# Side-chain preferences of a minibinder against a Streptosporangiaceae calcium-binding protein

The target is a calcium-binding protein from Streptosporangiaceae.

Target sequence: MNLSISRRNGVRALATGALLVISAATAAAPAQAQAQMFTNVTAISGKLSVNAGDVGDNITINVDGNSLVVRNFNDTITAGSFTCTNVDVRTVRCDSAGITSILVNSKGGADTVANNTGLQSRVFLGPGVDVFTGGSARDFVNGDGSSDRILGRGGSDIIIGDAGASDLADGGTGTDFCNAETETSCEGDA

Starting minibinder sequence: SIMGELKMMMRKLNKLEKATPASRDILLKQIRFLRRVIRLNMRKLREALREKNGKKRKKEMKRVESLSKRIKMMFADIMEEAQ

A model of the two together, with the target as the first chain:
Amino acid sequence: MNLSISRRNGVRALATGALLVISAATAAAPAQAQAQMFTNVTAISGKLSVNAGDVGDNITINVDGNSLVVRNFNDTITAGSFTCTNVDVRTVRCDSAGITSILVNSKGGADTVANNTGLQSRVFLGPGVDVFTGGSARDFVNGDGSSDRILGRGGSDIIIGDAGASDLADGGTGTDFCNAETETSCEGDA
Amino acid sequence: SIMGELKMMMRKLNKLEKATPASRDILLKQIRFLRRVIRLNMRKLREALREKNGKKRKKEMKRVESLSKRIKMMFADIMEEAQ
Repeated sequence: MNLSISRRNGVRALATGALLVISAATAAAPAQAQAQMFTNVTAISGKLSVNAGDVGDNITINVDGNSLVVRNFNDTITAGSFTCTNVDVRTVRCDSAGITSILVNSKGGADTVANNTGLQSRVFLGPGVDVFTGGSARDFVNGDGSSDRILGRGGSDIIIGDAGASDLADGGTGTDFCNAETETSCEGDA
Repeated sequence: SIMGELKMMMRKLNKLEKATPASRDILLKQIRFLRRVIRLNMRKLREALREKNGKKRKKEMKRVESLSKRIKMMFADIMEEAQ
């Protein structure tokens, strides 16, 4: 029943009441049948998973309130689970509730990945000349192929340059384990 | 013992890798990564046990123990995910 409005100072009691219209548009997350050239993001079973394509990616993972925000500045990104929603073609927002870790597979291409959260991560950079920057938490980083530059920053990190000629591992602060051709701040204390 | 536990986890990861279909690419990458970390920690453990300087050996043993705890955590996660 739609009631006529009191016109006093424009407050619509009617409108009354708090009409919360929920646009539940999140059910339309892109299907996995879409092109392989995009980054897919899921937040399932306590893990935020970022699975990029074989192009050069520029991925950041940030916290915004009760959300994790994943951006890829160089490629399209899609929400792959109902716990995530596309904000735009380069940005996915996921509910952070219950998420305790991050998984990144950036695959081929010259990638840049930044974990700007307090969550631990497992990162597989793949072939290509890659750059990883960690946050304050523990990171497990595999450079895989080619020459990579891996900055653990805070936390106790495990950095394996793996194959490649000139991997650089900088553990940063914390107690870090590194296996790379050039290592800085890796076995210890500040 | 730390070496016994590392060897047991290595054997289980090798068996798991062979049983894991290629379509589970990310699980395979995690298995292979952890095997490499285990191998490096086993090497560091052997080196620490041969170190004659007691102060240096104690420091390296602490690092091996710390890394072993992190290995166990990742191992448990992988085994759970594989189910």

Nothing here rests on a binding experiment; every structure and outcome is a prediction.

## 1. L40Y

L40, on helix 2 of the binder, rests against target residues F177 and N179. Replacing it with tyrosine is predicted to be harmful, and the starting design remains the running best. The variant cannot be placed reliably on the target, so its contacts are unknown. The tyrosine hydroxyl may be poorly accommodated beside the nonpolar ring of F177.

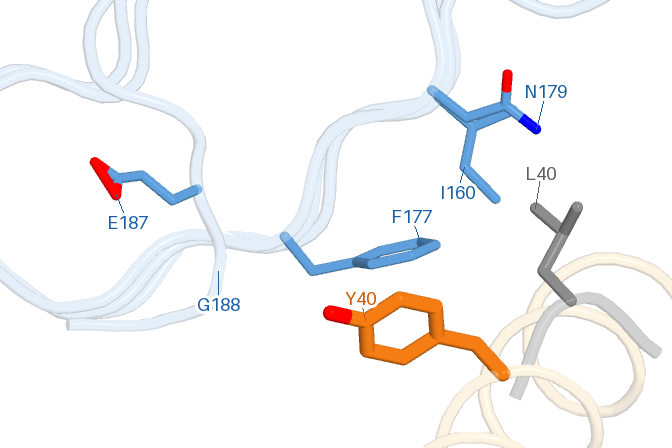
L40Y near target I160, F177, N179 and E187, with the old side chain in gray, the new one in orange and target residues in blue. These views use one predicted model apiece and draw its polar contacts as dashes; only those that persist from model to model count as bonds in the text.

## 2. L40R

The same binder leucine, next to target F177 and N179, now becomes arginine. Predicted binding is greatly reduced, and leucine stays. No dependable model of the complex emerges, but a plausible cause is the cost of removing water from a charged group at a largely hydrophobic contact.

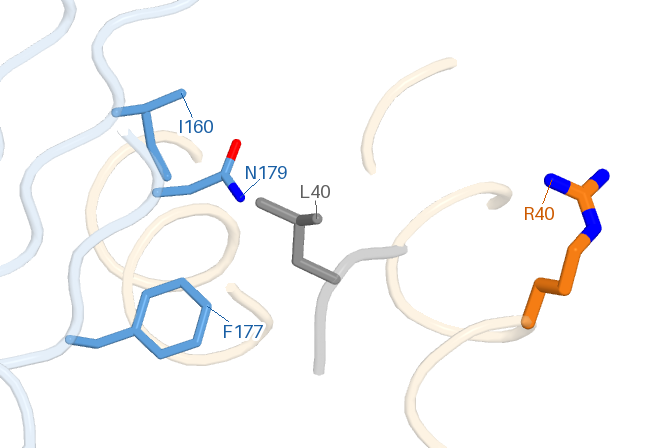
L40R laid onto the earlier design's pose, beside target I160, F177 and N179.

## 3. D77Q

On helix 3, binder D77 forms a salt bridge with target R122. Its mutation to glutamine is predicted to be neutral and is not carried forward. Q77 still touches R122, and binder E81 takes up a salt bridge to that arginine, which may compensate for the lost one. Binder K44 also loses contact with target F177.

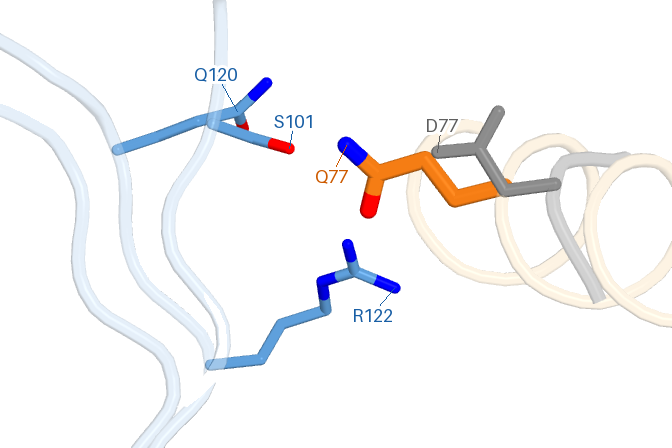
D77Q with target S101, Q120 and R122.

## 4. Q30D and E81Y

This variant places aspartate at binder Q30, which hydrogen-bonds to target R122 and lies against F124, and tyrosine at binder E81, the salt-bridge partner of target K47. The pair is predicted to be strongly deleterious and is discarded. The binding geometry becomes uncertain. Aspartate may be too short to stand in for glutamine, and tyrosine cannot keep the ion pair, but the two effects are not separated.

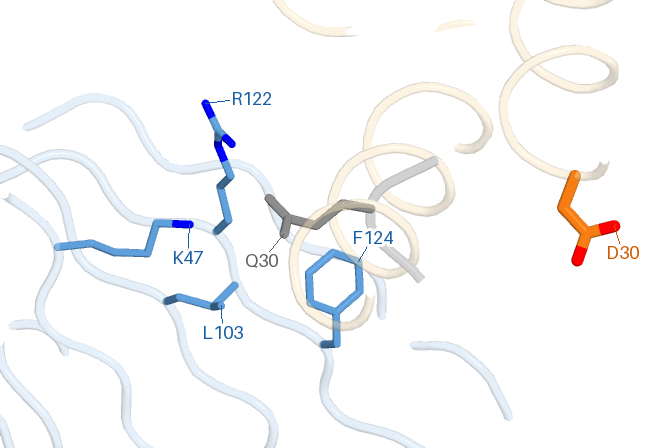
Q30D superimposed on the earlier design's pose, with target K47, L103, R122 and F124.

## 5. I26Y and M74Q

Binder I26, on helix 2, touches target L103 and N105, while binder M74, on helix 3, meets target R122 and F140. With tyrosine and glutamine in their respective places, the variant is inferior by the score and is set aside. It yields no trustworthy pose. Both mutations add polar groups where nonpolar side chains met the target, and either could be responsible.

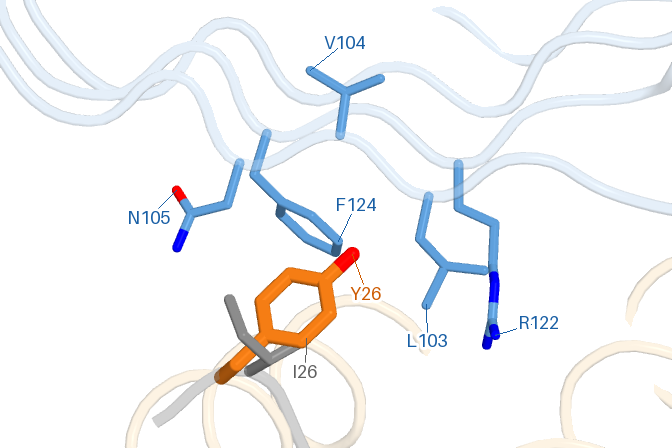
I26Y among target L103, V104, N105, R122 and F124.

## 6. F33Y and L40P

Tyrosine replaces binder F33, which sits among target F124, F140, V141, N142 and I160, and proline replaces binder L40, beside target F177 and N179. Together they are predicted to destabilize the complex, so neither is kept. The new contacts cannot be assigned with confidence. Proline is the likelier cause on chemical grounds, since it lacks the backbone amide hydrogen that a regular helix needs.

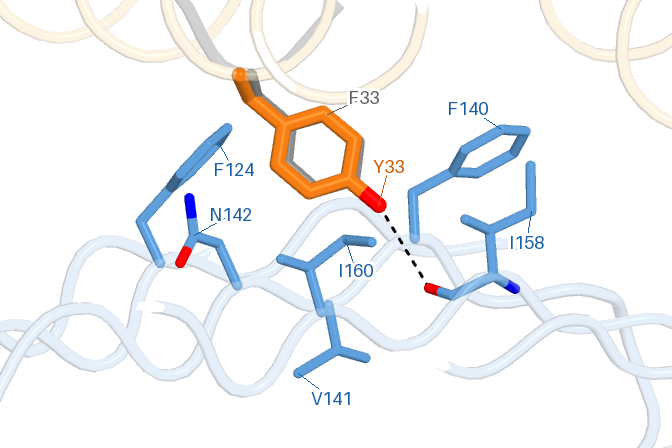
F33Y surrounded by target F124, F140, V141, N142, I158 and I160.

## 7. R63F and R70D

Two arginines on binder helix 3 change, R63 to phenylalanine and R70 to aspartate. R63 touches target E187 and hydrogen-bonds to its backbone. R70 lies along target R138, F140 and I158 and hydrogen-bonds to the backbone of S156, with its positive charge close to that of R138. Predicted binding is improved, and this variant becomes the running best.

The binder shifts on the target. F63 meets target F177, while D70 forms a salt bridge with target R138, hydrogen-bonds to Q120 and still touches F140. Binder K29 gains a salt bridge to target D144, and binder V37 and L40 reach target F140 and I158, respectively. In exchange, binder I26 leaves target L103 and binder L67 leaves target F177. Turning repulsion into attraction at R138 is an appealing explanation, although the new aromatic contact and the shift may also contribute.

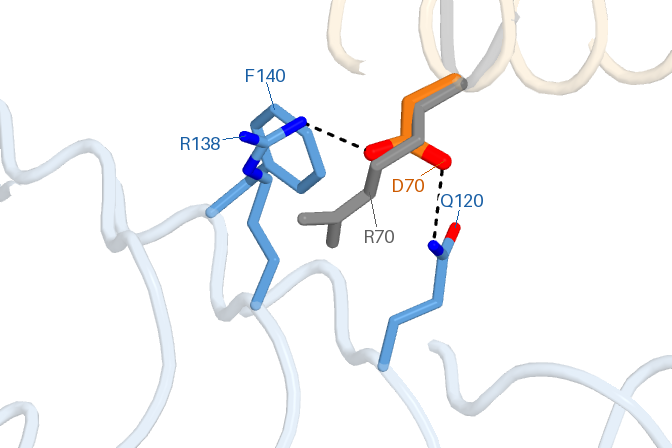
R70D with target Q120, R138 and F140, the old binder laid onto the new pose.

## 8. L40F

In the running best, binder L40 lies against target I158 and F177. Phenylalanine at this position is predicted to be harmless but offers no advantage, and leucine is retained. F40 keeps both neighbors and reaches target A190, while binder V37 loses contact with target I158. The site apparently has room for a ring, suggesting that polarity was tyrosine's difficulty in variant 1, although the pose has since moved.

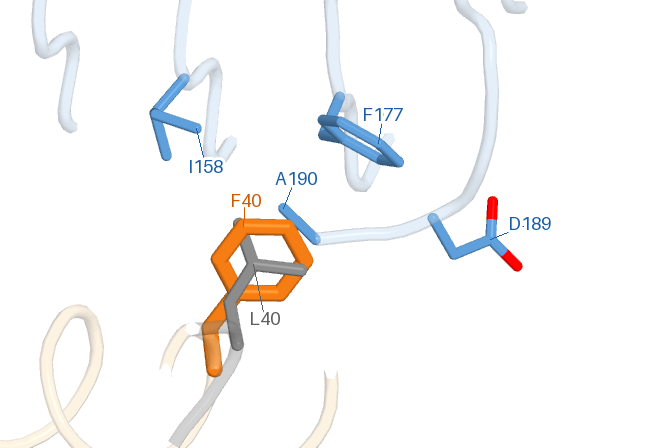
L40F beside target I158, F177, D189 and A190.

## 9. R36H and D70E

Histidine replaces binder R36, which touches target I160 and forms a salt bridge with D162. Glutamate replaces binder D70, the partner of target Q120, R138 and F140. The combination is predicted to be deleterious and is not adopted.

H36 stays against I160 without the salt bridge, and E70 keeps its pairing with R138 but loses the hydrogen bond to Q120. Among other rearrangements, the links from binder K29 to target D144 and from binder Q30 to target R122 break, while K29 gains a hydrogen bond to target N105. The net loss of polar interactions probably matters, but cannot be assigned to one mutation.

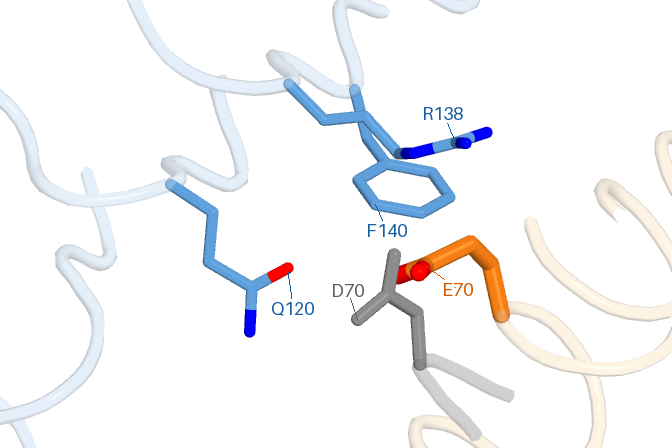
D70E facing target Q120, R138 and F140.

## 10. I26F

Binder I26, now in contact only with target N105, is mutated to phenylalanine. The change is predicted to stabilize the complex and joins the running best. F26 touches target L103 and F124 as well as N105, so the larger ring probably covers a hydrophobic patch that isoleucine leaves exposed. The contrast with variant 5 may reflect the tyrosine hydroxyl, although that variant had a second mutation and a different background.

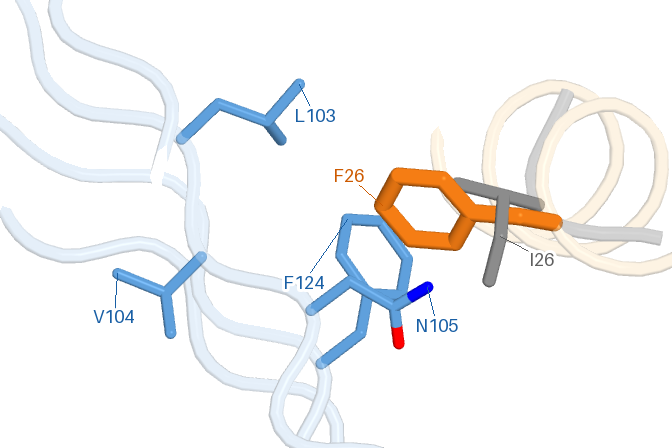
I26F with target L103, V104, N105 and F124.

## 11. R57K and S68F

Binder R57 becomes lysine and S68 becomes phenylalanine, at helix 3 positions that make no persistent contact with the target. By the score the variant is far inferior, and both mutations are dropped. Neither new residue engages the target steadily, though binder Q30 loses its hydrogen bond to target R122. The contacts do not explain so large an effect; a disturbance of the binder's own packing is one possibility.

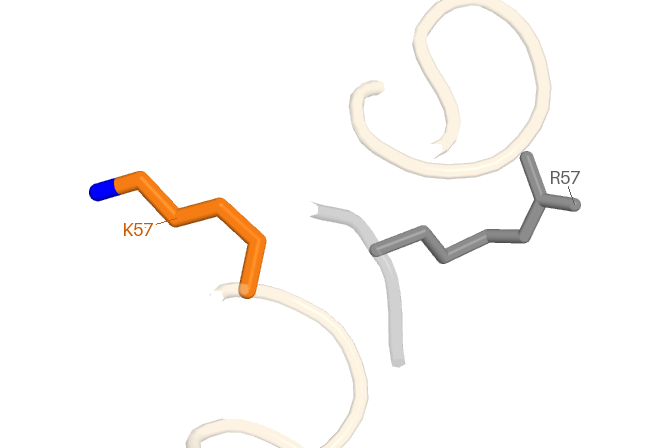
R57K, with the old binder laid onto the new pose and no target residue near enough to draw.

## 12. M73E

Glutamate replaces binder M73, another helix 3 residue without a lasting target contact. Predicted binding is essentially unchanged, and the running best keeps methionine. E73 only grazes target Q120 and R122, perhaps too loosely for its charge to help. Binder Q30 loses its hydrogen bond to R122, and binder D77 no longer rests against target K47.

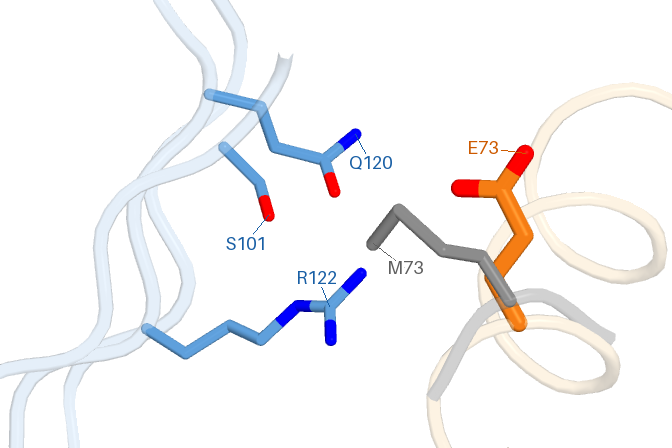
M73E near target S101, Q120 and R122.

## 13. F33Y

Binder F33, nestled among target F124, F140, V141, N142 and I160, is changed to tyrosine on its own. The mutation is predicted to be neutral and is not retained. Y33 keeps all these neighbors and adds hydrogen bonds to the backbone of target V141 and I158, while binder R36 loses its salt bridge to target D162. The new bonds may merely offset that loss and the cost of burying a hydroxyl. This tolerance also points toward proline as the problem in variant 6.

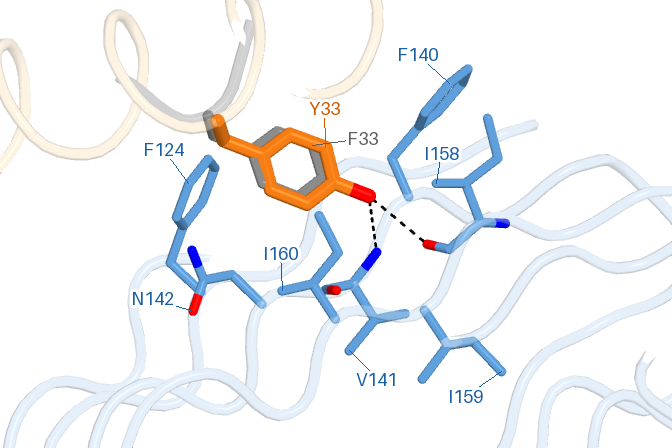
F33Y among target F124, F140, V141, N142 and I158 to I160.

## 14. K44L and M74Q

Leucine replaces binder K44, which leans on target F177 from helix 2, and glutamine replaces binder M74, which touches target R122 and F140. The pair is predicted to be beneficial, and both mutations enter the running best.

L44 maintains the F177 contact, Q74 touches R122 but not F140, and binder F63 gains contact with target S156. Leucine plausibly suits the aromatic ring better than a charged lysine does, and glutamine may suit the polar surroundings of R122. Neither is tested alone, but M74Q, also present in variant 5, is evidently compatible with a predicted gain.

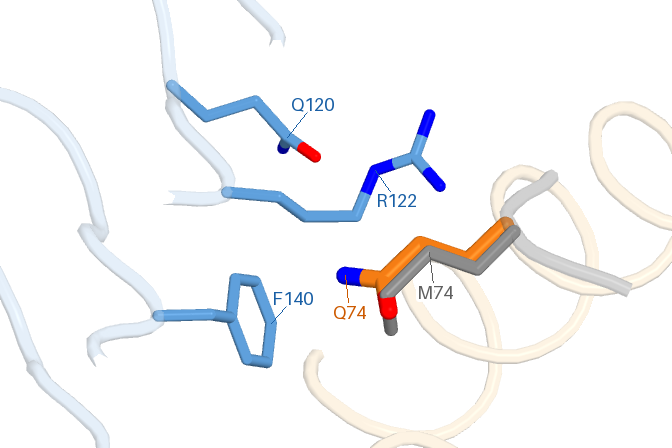
M74Q beside target Q120, R122 and F140.

## 15. V37F and F63S

Binder V37, in contact with target F140, becomes phenylalanine, while binder F63, spanning target S156, T175 and F177, becomes serine. Predicted binding is reduced, leaving the running best as it was. F37 reaches target I158 in addition to F140, but S63 has no steady partner on the target. Losing the ring at position 63 seems the likelier cause, though crowding at position 37 cannot be excluded.

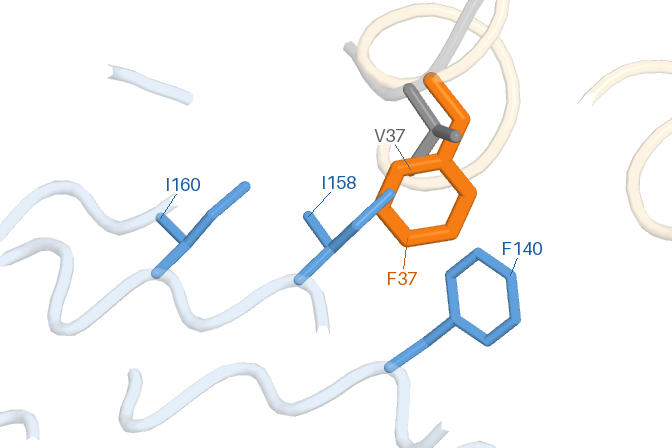
V37F with target F140, I158 and I160.

## 16. L44K and D70K

Lysine is placed both at binder L44, next to target F177, and at binder D70, which engages target Q120, R138 and F140. This is predicted to be very harmful, and the variant is rejected.

K44 still touches F177. K70 preserves the Q120 hydrogen bond and the F140 contact, but sets a positive charge beside R138 where the salt bridge was. Binder F63, L67 and D77 also lose packing against target S156, R138 and K47, respectively. Repulsion at position 70 would agree with variant 7, although restoring K44 may share the blame.

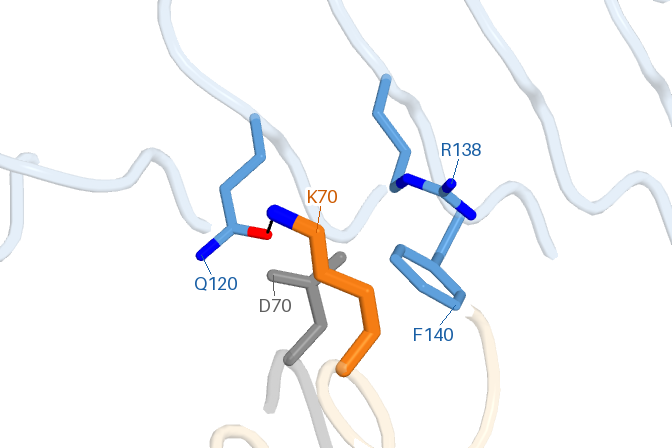
D70K facing target Q120, R138 and F140.

## 17. V37R and E80D

Arginine replaces binder V37, which lies against target F140, and aspartate replaces binder E80, which only brushes target S45 from helix 3. The mutations are predicted to destabilize the complex severely and are not kept. No reliable binding arrangement is found. Because E80 is peripheral, suspicion falls on R37, which would bring a long, charged side chain onto a hydrophobic surface near the target's positive R138.

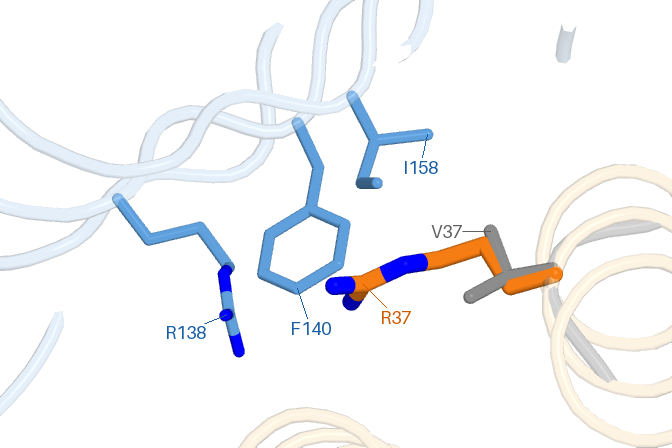
V37R overlaid on the earlier design's pose, with target R138, F140 and I158.

## The final design and what the target favors

The best design overall is variant 14, which carries I26F, K44L, R63F, R70D and M74Q. It is far superior to the start by the score, and its interface is predicted with confidence.

Final sequence: SIMGELKMMMRKLNKLEKATPASRDFLLKQIRFLRRVIRLNMRLLREALREKNGKKRKKEMKFVESLSKDIKMQFADIMEEAQ

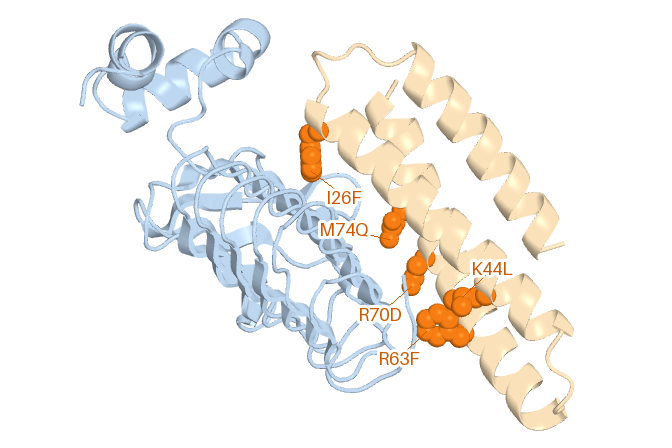
The final complex, with the target in pale blue, the binder in pale orange and side chains that differ from the start as orange spheres.

The predictions favor a hydrophobic strip along binder helices 2 and 3, laid across the target's strands. F26 covers target L103 and F124, and F33 sits among target F124, F140 and I160, where tyrosine is also tolerated. Binder V37, L40 and L67 continue the strip over target F140, I158 and F177, with phenylalanine an equal alternative at position 40. Binder L44 and F63 complete it at F177. Of the retained mutations, only I26F shows its predicted benefit in isolation.

Around this strip, the predictions favor complementary charges: aspartate at binder position 70 for target R138 and Q120, binder K29 and R36 for target D144 and D162, and binder D77 for target K47 and R122, although glutamine is tolerated at 77 in the starting design. Binder Q30 and Q74 give R122 uncharged polar neighbors.

The predictions argue against arginine or tyrosine at binder position 40. With less certainty, because the mutations come in pairs, they also disfavor positive charge at 37 or 70, aspartate at 30, a small polar residue at 63, and proline within helix 2.